Biochemist: One tryptophan catches my eye on this target, a DUF433 domain-containing protein from a Poribacteria bacterium. It sits on a helix beside a tyrosine, exposed enough for a binder to cover. Here are the two chains.
Target sequence: MNLRDYFDFIDNENIRIHGHRVYVDNVLSNYLWGEGPDELQQRYPQISMEKIYATILYYLANKTEVDAYMARVEKGREERYQEWLQSVASNPEYIERRERLLKAREKWIIEGKASSSGAGEPDAATVST
Starting binder sequence: QFPYDIFRPSPEFRHLFEIFLYVRGLEGVKGKEYLKLLSELYKSYYNWKNGIISEDEFFKAFQ

Predicted structure:
């Protein structure tokens, strides 16, 4: 049995674990953020431990290929996010909601719940007209 | 079992999660703690989008 038989290579941004709707990048992102095989199986109880270890092995044995795949997925995600921001830039509901939510930081700082660190305000949508 | 694909979230959820971290001063959180916060907010977001909880109930997490 070839290790690649554990996966469905649909296209250059979509590799799924065979028999599941779970993407390889989903499992590997959780792994790289600190989840071990047991935690991964708890997160994906439908996926066998064999397939979880095969996914980790696939990454460790093919780091250059998988790193490139992960980078393509992240780039596509970022592009779609920026497109979404543009699509809501002039939406009054979006603008009002964002302003309301951001005001909560002032309350959290006043009540001593949040740091006043130099971390920047999340990106706002830009009106293109 | 809650559906989980949080590294491919909708743009709306990604945006709300970034605001959530900012409001609570958690921009620097990493590792398993980041994943825990992400999963918890996503569960609430999913419930809101499926009519299980109200918008007001969802946004309590930001207060």
């Amino acid at each position: 049995m070839n290790l690649r038989d554990y996966f469905d290579f649909i296209d250059n941004e979509n590799i799924r674990i065979h028999g599941h709707r779970v993407y390889v990048d989903n499992v590997l992102s959780n792994y790289l953020w600190g989840e071990g095989p047991d935690e991964l199986q708890q997160r994906y109880p439908q996926i066998s431990m064999e397939k979880i270890y095969a996914t980790i092995l696939y990454y460790l044995a093919n780091k250059t290929e998988v790193d490139a795949y992960m980078a393509r997925v992240e780039k596509g995600r970022e592009e779609r996010y920026q497109e979404w921001l543009q699509s809501v830039a002039s939406n009054p509901e979006y603008i009002e909601r964002r302003e309301r939510l951001l005001k909560a930081r002032e309350k959290w700082i006043i009540e001593g719940k949040a740091s006043s660190s130099g971390a920047g305000e999340p990106d706002a949508a830009t009106v293109s007209t | 079992q809650f559906p989980y694909d949080i590294f491919r979230p909708s743009p709306e959820f990604r945006h709300l999660f970034e605001i959530f971290l900012y409001v609570r001063g958690l921009e620097g959180v990493k590792g398993k703690e980041y994943l825990k916060l992400l999963s918890e907010l996503y569960k609430s977001y999913y419930n809101w989008k499926n009519g299980i909880i109200s918008e007001d109930e969802f946004f309590k997490a930001f207060q």
That tryptophan is the target's W84, and its neighbor is Y81. What faces them?

Structural biologist: The first helix of the binder, a 63-residue minibinder. P11, E12 and H15 lie against the target's W84, while F59 and F62 on the third helix cover its L101. In the loop before helix 1, R8 forms a salt bridge with the target's D25. Keep in mind that the structures and the binding outcomes here are all calculated; none has been measured in a laboratory.

Biochemist: The first design combines D5N, in the N-terminal loop, with H15Y, on helix 1. How does it compare with the start?

Structural biologist: Predicted binding is stronger, so both substitutions carry forward into the reference. H15 hydrogen-bonds to the target's Y81 and Y94 and lies against W84; Y15 gives up those hydrogen bonds but covers Y81, W84 and L85. Residue 5 only grazes the target before and after. Tyrosine's larger ring may suit this aromatic patch, but the pair doesn't show which substitution matters.

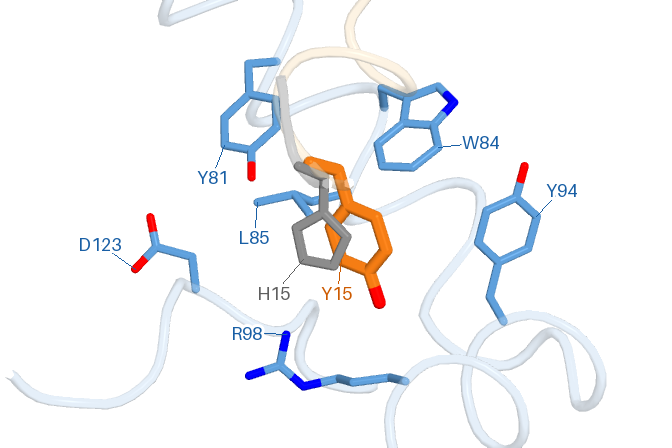
Close-up of H15Y near the target's Y81, W84, L85 and Y94, with the old side chain gray, the new one orange and the target's residues blue. Only one of the repeated predictions is pictured each time, with dashes for its possible hydrogen bonds; the text follows the consensus of the predictions, so the two can differ.

Biochemist: Next come P11I, at the start of helix 1, and K30W, in the loop before helix 2. What happens?

Structural biologist: Predicted binding is far weaker, and the reference stays. I11 still covers the target's Y81 and W84, as P11 does. K30 rests against the target's W33, whereas W30 has no lasting contact. The whole pose shifts, and Y4 loses its hold on the target's R21 and V22. The bulk of W30 may be hard to place there, though the contacts can't separate cause from consequence.

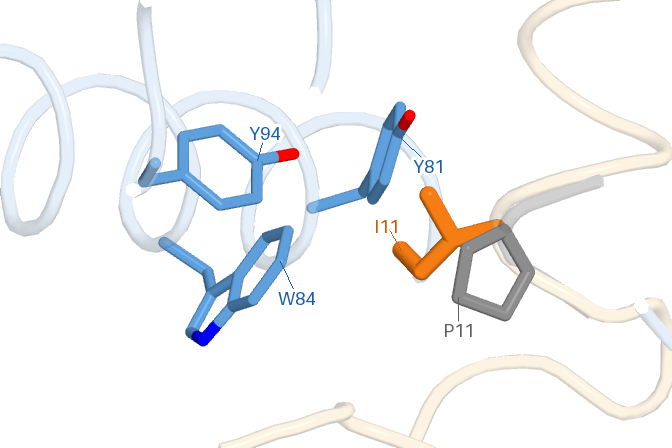
Close-up of P11I, with the old binder laid onto the new pose, near the target's Y81, W84 and Y94.

Biochemist: The next design has two substitutions on helix 1, Y15M and Y22Q. How does it do?

Structural biologist: It falls behind the reference, with weaker predicted binding. M15 keeps the contacts of Y15 and adds the target's Y94. Y22, however, spreads over the target's L102, R105, G120, E121 and P122, and Q22 keeps only the backbone hydrogen bond to R105. Glutamine has no aromatic ring to cover that surface, which may explain the loss. New contacts from D56 and F59 to the target's R100 don't make up for it.

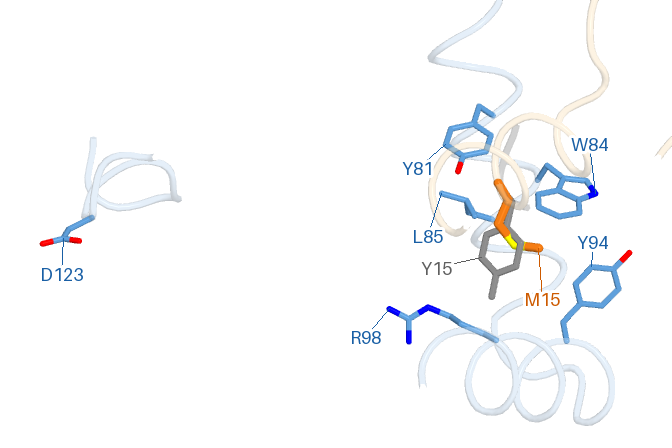
Close-up of Y15M near the target's Y81, W84, L85 and Y94.

Biochemist: What about V23Y, near the end of helix 1, together with F62M, near the end of helix 3?

Structural biologist: Predicted binding is far weaker, even though Y23 makes more contacts of its own. V23 touches the target's A104; Y23 adds R105 and W108, plus a backbone hydrogen bond to R105. M62 still covers L101. Nearby, E27 loses its salt bridge with the target's R105, and R24 loses W108. The larger tyrosine may crowd these neighbors, but F62M could also contribute.

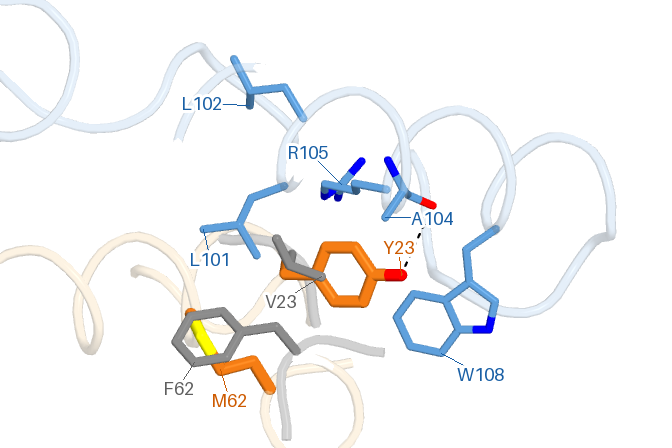
Close-up of V23Y and F62M near the target's L101, L102, A104, R105 and W108.

Biochemist: Position 15 comes up again, with Y15N, alongside F59Y on helix 3. Where does that land?

Structural biologist: Predicted binding is about the same, so the reference is unchanged. N15 loses the target's L85 but hydrogen-bonds to Y81 and Y94 while still touching Y81 and W84. Y59 keeps the contacts of F59 with the target's R97 and L101. Asparagine's polar group may offset the lost packing.

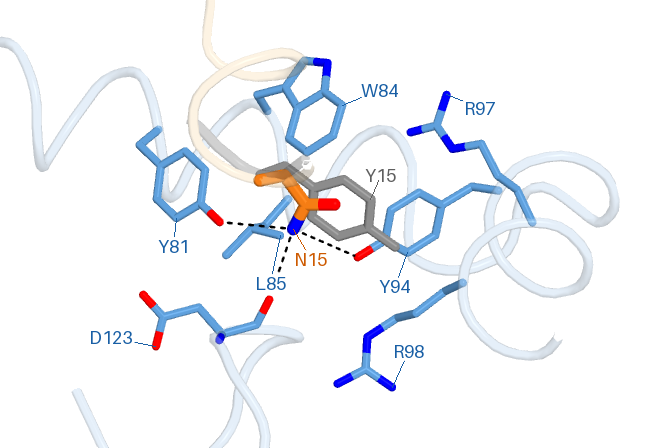
Close-up of Y15N near the target's Y81, W84, L85 and Y94.

Biochemist: And Y15G with Y22H, both on helix 1?

Structural biologist: There is no real change in predicted binding. G15 merely brushes the target's Y81. H22 gives up L102, G120 and E121 but stays against R105 and P122, keeps its backbone hydrogen bond to R105, and adds a side-chain hydrogen bond to the backbone of A119. Histidine is both aromatic and polar, which may let it stand in for tyrosine here.

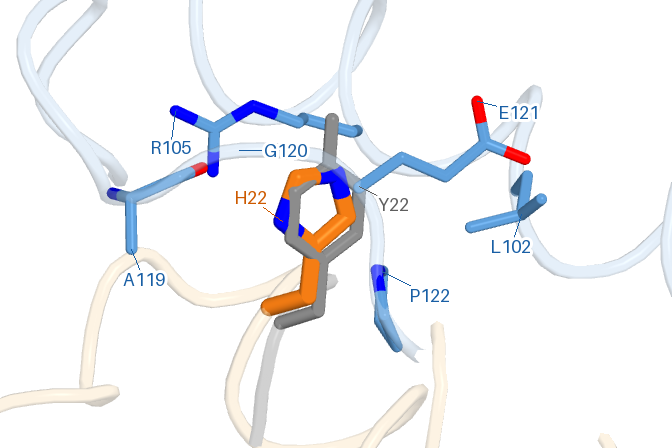
Close-up of Y22H near the target's L102, R105, A119, G120, E121 and P122.

Biochemist: The next pair is Q1R, at the N-terminus, and F59L, on helix 3. How does it compare?

Structural biologist: It matches the reference in predicted binding. Q1 only skims the target's Q46, and R1 finds no lasting partner. L59 covers R97 and L101, just as F59 does. A greasy side chain of either shape seems to serve there.

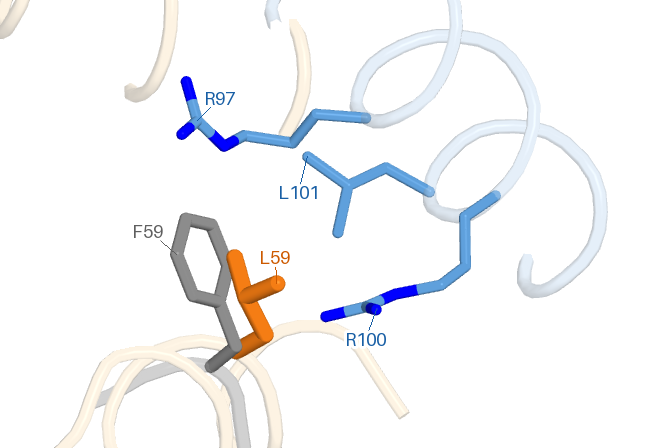
Close-up of F59L near the target's R97, R100 and L101.

Biochemist: Now L16Y, on helix 1, with K36R, on helix 2. What do the predictions say?

Structural biologist: Predicted binding is stronger, and the reference now carries L16Y and K36R as well as D5N and H15Y. L16 only grazes the target's R97 and L101; Y16 lies firmly against both and hydrogen-bonds to R97. Residue 36 has no steady target contact in either form. The contacts therefore point to position 16, where tyrosine offers both a ring and a polar group, but no design tests L16Y alone.

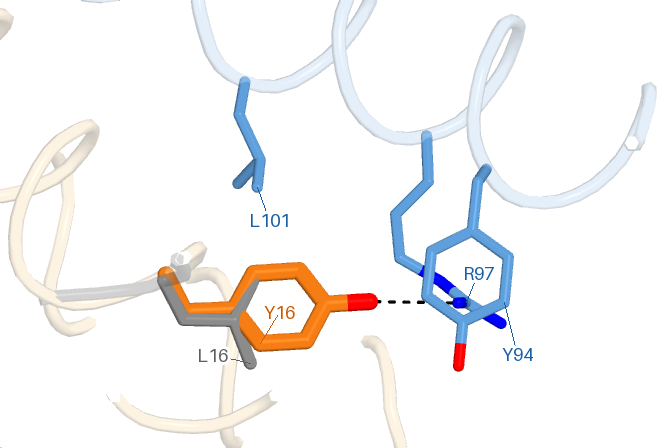
Close-up of L16Y near the target's Y94, R97 and L101.

Biochemist: R8H, in the N-terminal loop, is paired with W48D, on helix 2. How does that fare?

Structural biologist: Predicted binding drops sharply. R8 has its salt bridge with the target's D25, hydrogen bonds to N14, Y69 and the backbone of E13, and contact with Y23. H8 keeps only a hydrogen bond and packing at D25, and gains the same at R77. Meanwhile D48 loses the contact W48 has with R97. Histidine is shorter than arginine and usually uncharged, so it may be a poor substitute beside an acidic residue, but W48D may share the blame.

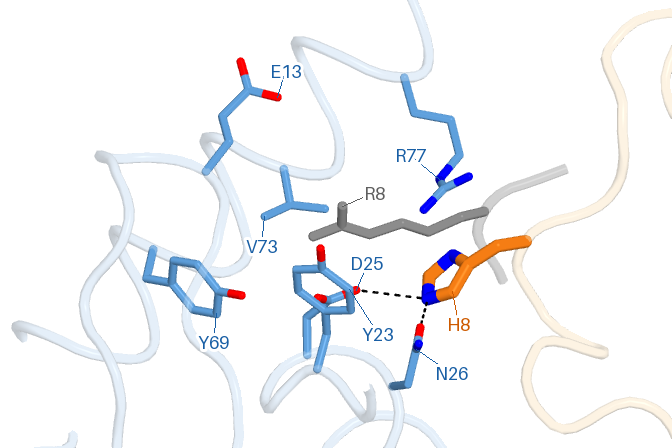
Close-up of R8H near the target's E13, Y23, D25, N26, Y69 and R77.

Biochemist: Then P3S, in the N-terminal loop, with K60E, on helix 3?

Structural biologist: Predicted binding stays level with the reference. Residue 3 lightly touches the target's R43 as proline or as serine, and residue 60 has no steady contact either way. With so little at stake at the interface, a flat result is unsurprising.

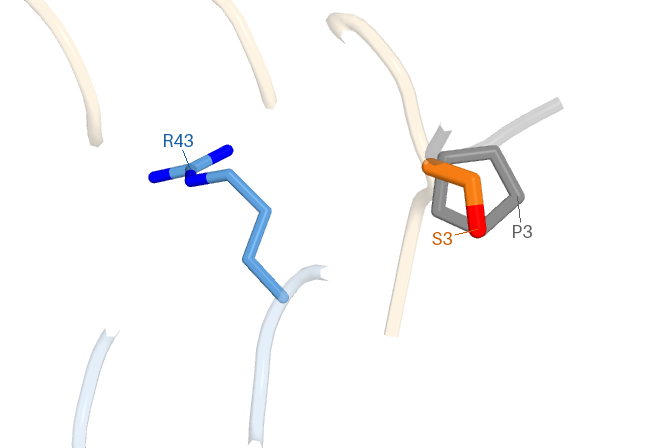
Close-up of P3S near the target's R43.

Biochemist: I6L, in the same loop, comes with N47K, on helix 2. Any difference?

Structural biologist: None to speak of in predicted binding. I6 has no steady contact, while L6 grazes the target's R43. Residue 47 stays clear of the target in both forms. Leucine and isoleucine are also alike in size and greasiness.

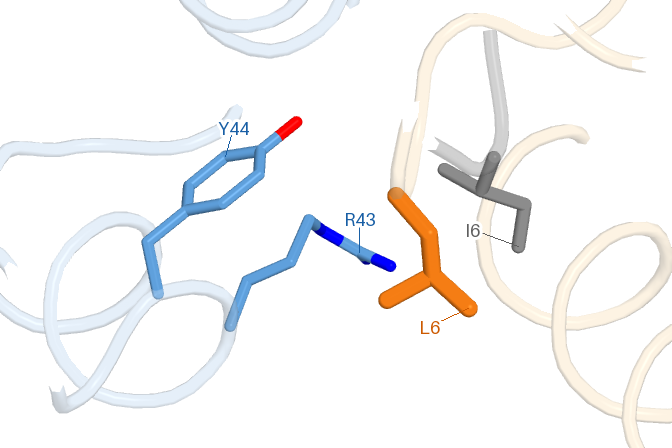
Close-up of I6L near the target's R43 and Y44.

Biochemist: The next design has Y16W and V23Y, both on helix 1. What is the outcome?

Structural biologist: Weaker predicted binding, so the reference holds. W16 touches the target's R97, R98 and L101 but loses the hydrogen bond to R97. Y23 trades L102 and A104 for L101, G118 and P122, keeps R105, and hydrogen-bonds to the backbone of G120. Its neighbor Y22 loses L102 and its backbone hydrogen bond to R105. The bulk of Y23 may disturb Y22, but the design can't separate that from the change at 16.

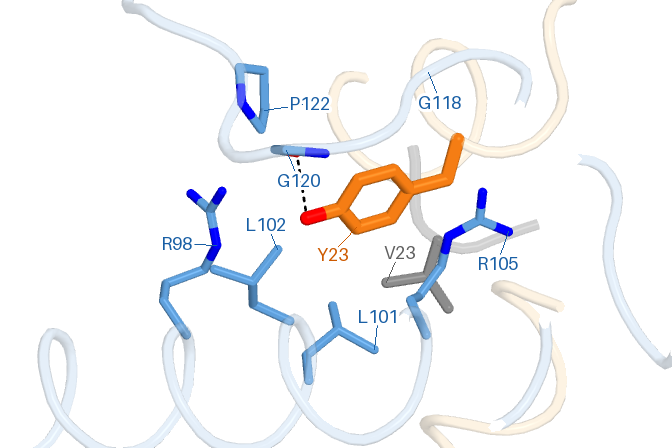
Close-up of V23Y near the target's R98, L101, L102, R105, G118, G120 and P122.

Biochemist: How about E18P, within helix 1, and L35G, on helix 2?

Structural biologist: Predicted binding is much weaker, and the pose shifts. L35 sits against the target's N30, W33 and E35, and G35 has no side chain to replace it. E18 only grazes Y81 and P122, and P18 touches nothing steadily. Farther away, D56 loses its salt bridge with the target's R100. Proline and glycine both tend to weaken helices, which may matter as much as the lost contacts.

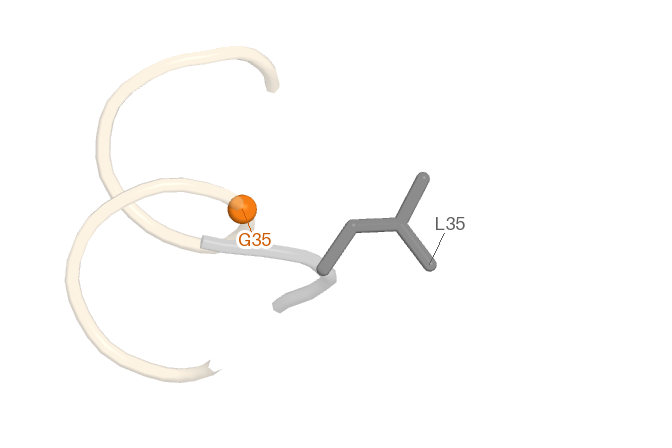
Close-up of L35G, with the old binder laid onto the new pose and no target residue close enough to be drawn.

Biochemist: F59Y returns, now with Q1K at the N-terminus. What changes?

Structural biologist: Very little: predicted binding is about the same. Y59 keeps all the contacts of F59, with the target's R97, R100 and L101, and residue 1 has no steady contact in either form. The added hydroxyl seems neither to help nor to hurt.

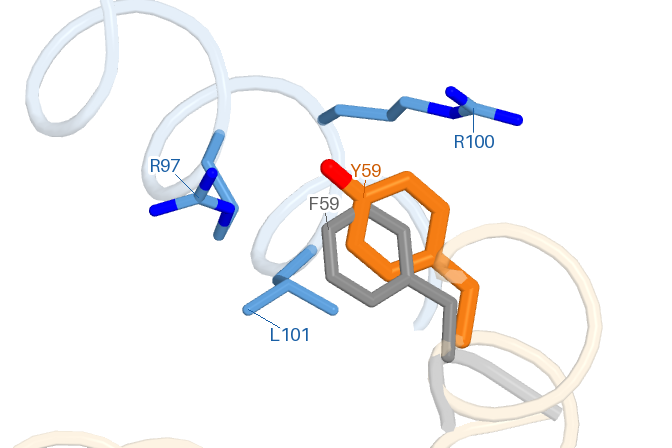
Close-up of F59Y near the target's R97, R100 and L101.

Biochemist: Next, E18L on helix 1 and E27Q in the loop after it?

Structural biologist: Predicted binding holds steady. L18 settles against the target's Y81 and P122, which E18 only grazes. Q27 loses the salt bridge with R105 but keeps A119 and hydrogen-bonds to the backbone of G120. Those gains may offset the lost charge pairing.

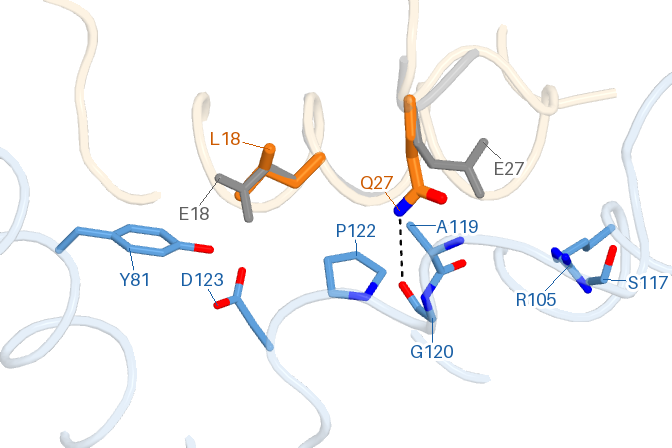
Close-up of E27Q and E18L near the target's Y81, R105, A119, G120 and P122.

Biochemist: And N5L, in the N-terminal loop, with E18V?

Structural biologist: Again the predictions show no clear difference. N5 brushes the target's N26, and L5 has no lasting contact. V18 gains P122, while V23 loses R105. These are small trades, and the contacts don't favor either version.

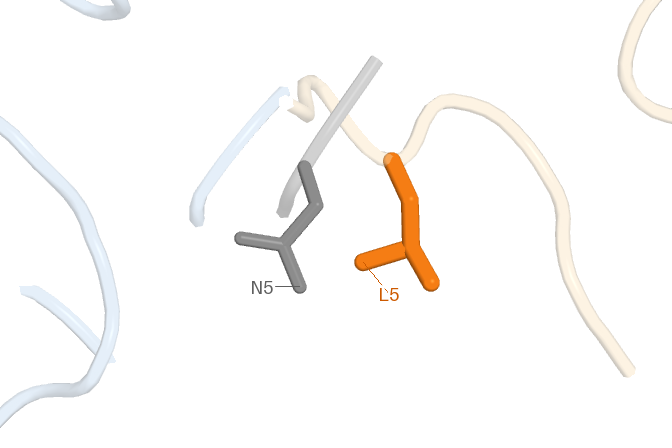
Close-up of N5L, with the old binder laid onto the new pose and no target residue close enough to be drawn.

Biochemist: Y22F on helix 1 is now combined with E27Q. Does it differ from the reference?

Structural biologist: Not noticeably in predicted binding. F22 keeps every contact of Y22: the target's L102, R105, G120, E121 and P122, and the backbone hydrogen bond to R105. Q27 loses both the salt bridge with R105 and the contact with A119, but hydrogen-bonds to the backbone of G120. The ring at 22 seems to matter more than its hydroxyl.

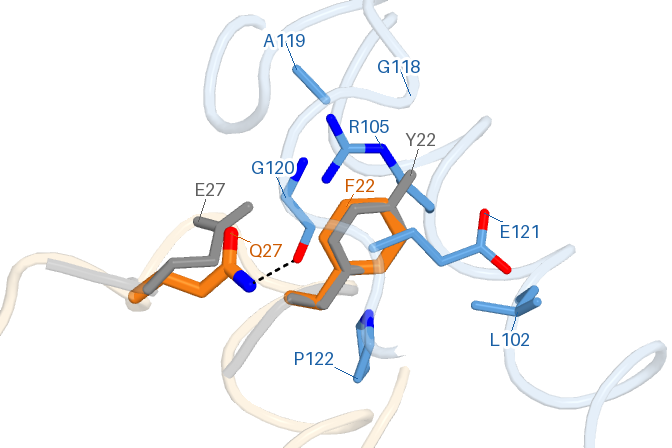
Close-up of Y22F and E27Q near the target's L102, R105, A119, G120, E121 and P122.

Biochemist: What if Y22F comes with I19L, also on helix 1?

Structural biologist: Predicted binding is essentially unchanged. F22 once more reproduces the contacts of Y22. L19 moves from the target's L101 to R98, and Y15 gains a hydrogen bond to R98. Leucine and isoleucine are similar in size and greasiness, so a small rearrangement may be all this costs.

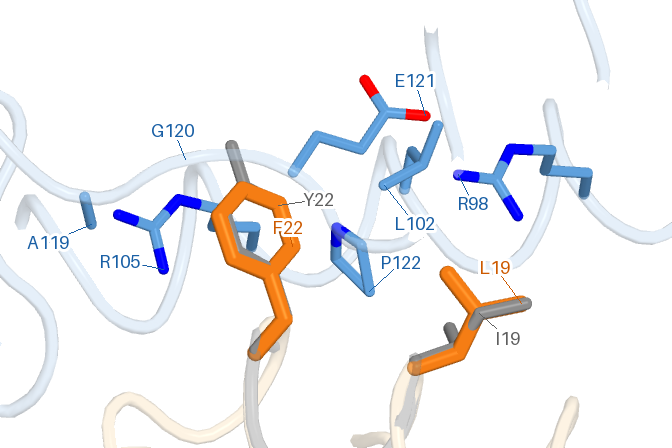
Close-up of Y22F and I19L near the target's R98, L102, R105, A119, G120, E121 and P122.

Biochemist: Then R24F, near the end of helix 1, with F62W, near the end of helix 3?

Structural biologist: This one has weaker predicted binding than the reference. F24 still touches the target's W108, as R24 does. W62 still covers L101 but loses the backbone hydrogen bond that F62 makes to W108, and V23 loses L102 and R105. The larger tryptophan may strain a snug spot, though the two substitutions can't be told apart.

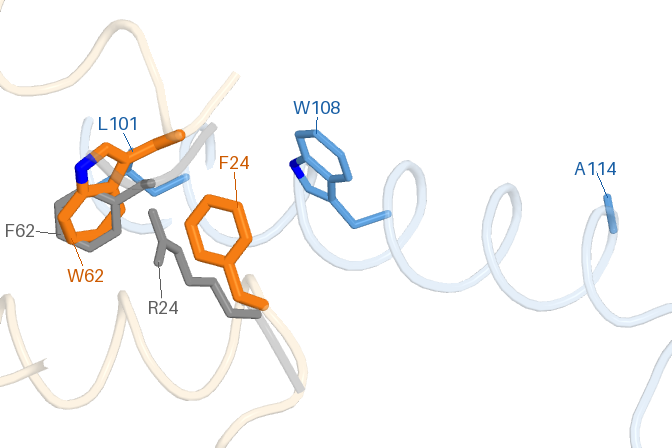
Close-up of F62W and R24F near the target's L101, W108 and A114.

Biochemist: So which design ends up best?

Structural biologist: The reference carrying D5N, H15Y, L16Y and K36R. Its predicted binding is stronger than the start's, and the model is confident in its pose.
Final binder sequence: QFPYNIFRPSPEFRYYFEIFLYVRGLEGVKGKEYLRLLSELYKSYYNWKNGIISEDEFFKAFQ

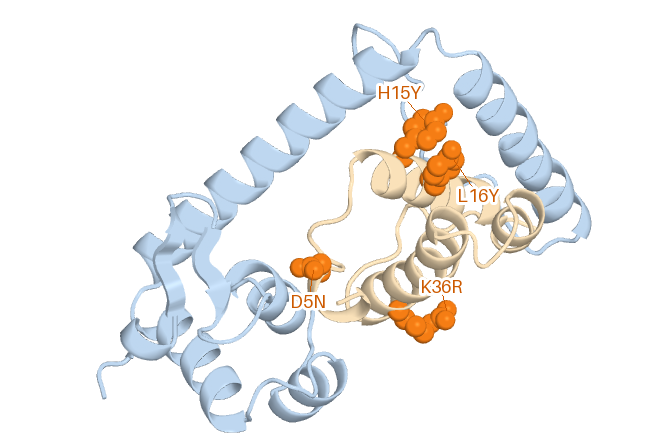
The whole final complex, with the target pale blue, the binder pale orange and the side chains that differ from the start shown as orange spheres.

Biochemist: What does this target want from a binder?

Structural biologist: The predictions favor an aromatic residue at 22, over the target's L102, R105 and P122: phenylalanine and histidine hold level in their pairs, while the design with glutamine is weaker. At 16, tyrosine looks best for reaching R97 and L101. At 59, phenylalanine, tyrosine and leucine all appear to serve against R97 and L101.

Biochemist: And the polar contacts?

Structural biologist: Keep arginine at 8, where it pairs with the target's D25. The salt bridge from E27 to R105 looks replaceable, since glutamine holds level in two designs. Position 15 is forgiving: tyrosine arrives with a gain, but asparagine and even glycine hold level in their pairs.

Biochemist: What should a designer avoid?

Structural biologist: Be wary of tyrosine at 23, which appears in two weaker designs with different partners; small valine looks safer. Keep phenylalanine at 62, since the designs with methionine and tryptophan there are both weaker. Keep leucine at 35 against W33, and avoid proline within helix 1 and tryptophan at 30. Each of these warnings comes from paired substitutions, so each is a lead to test singly, not a settled rule.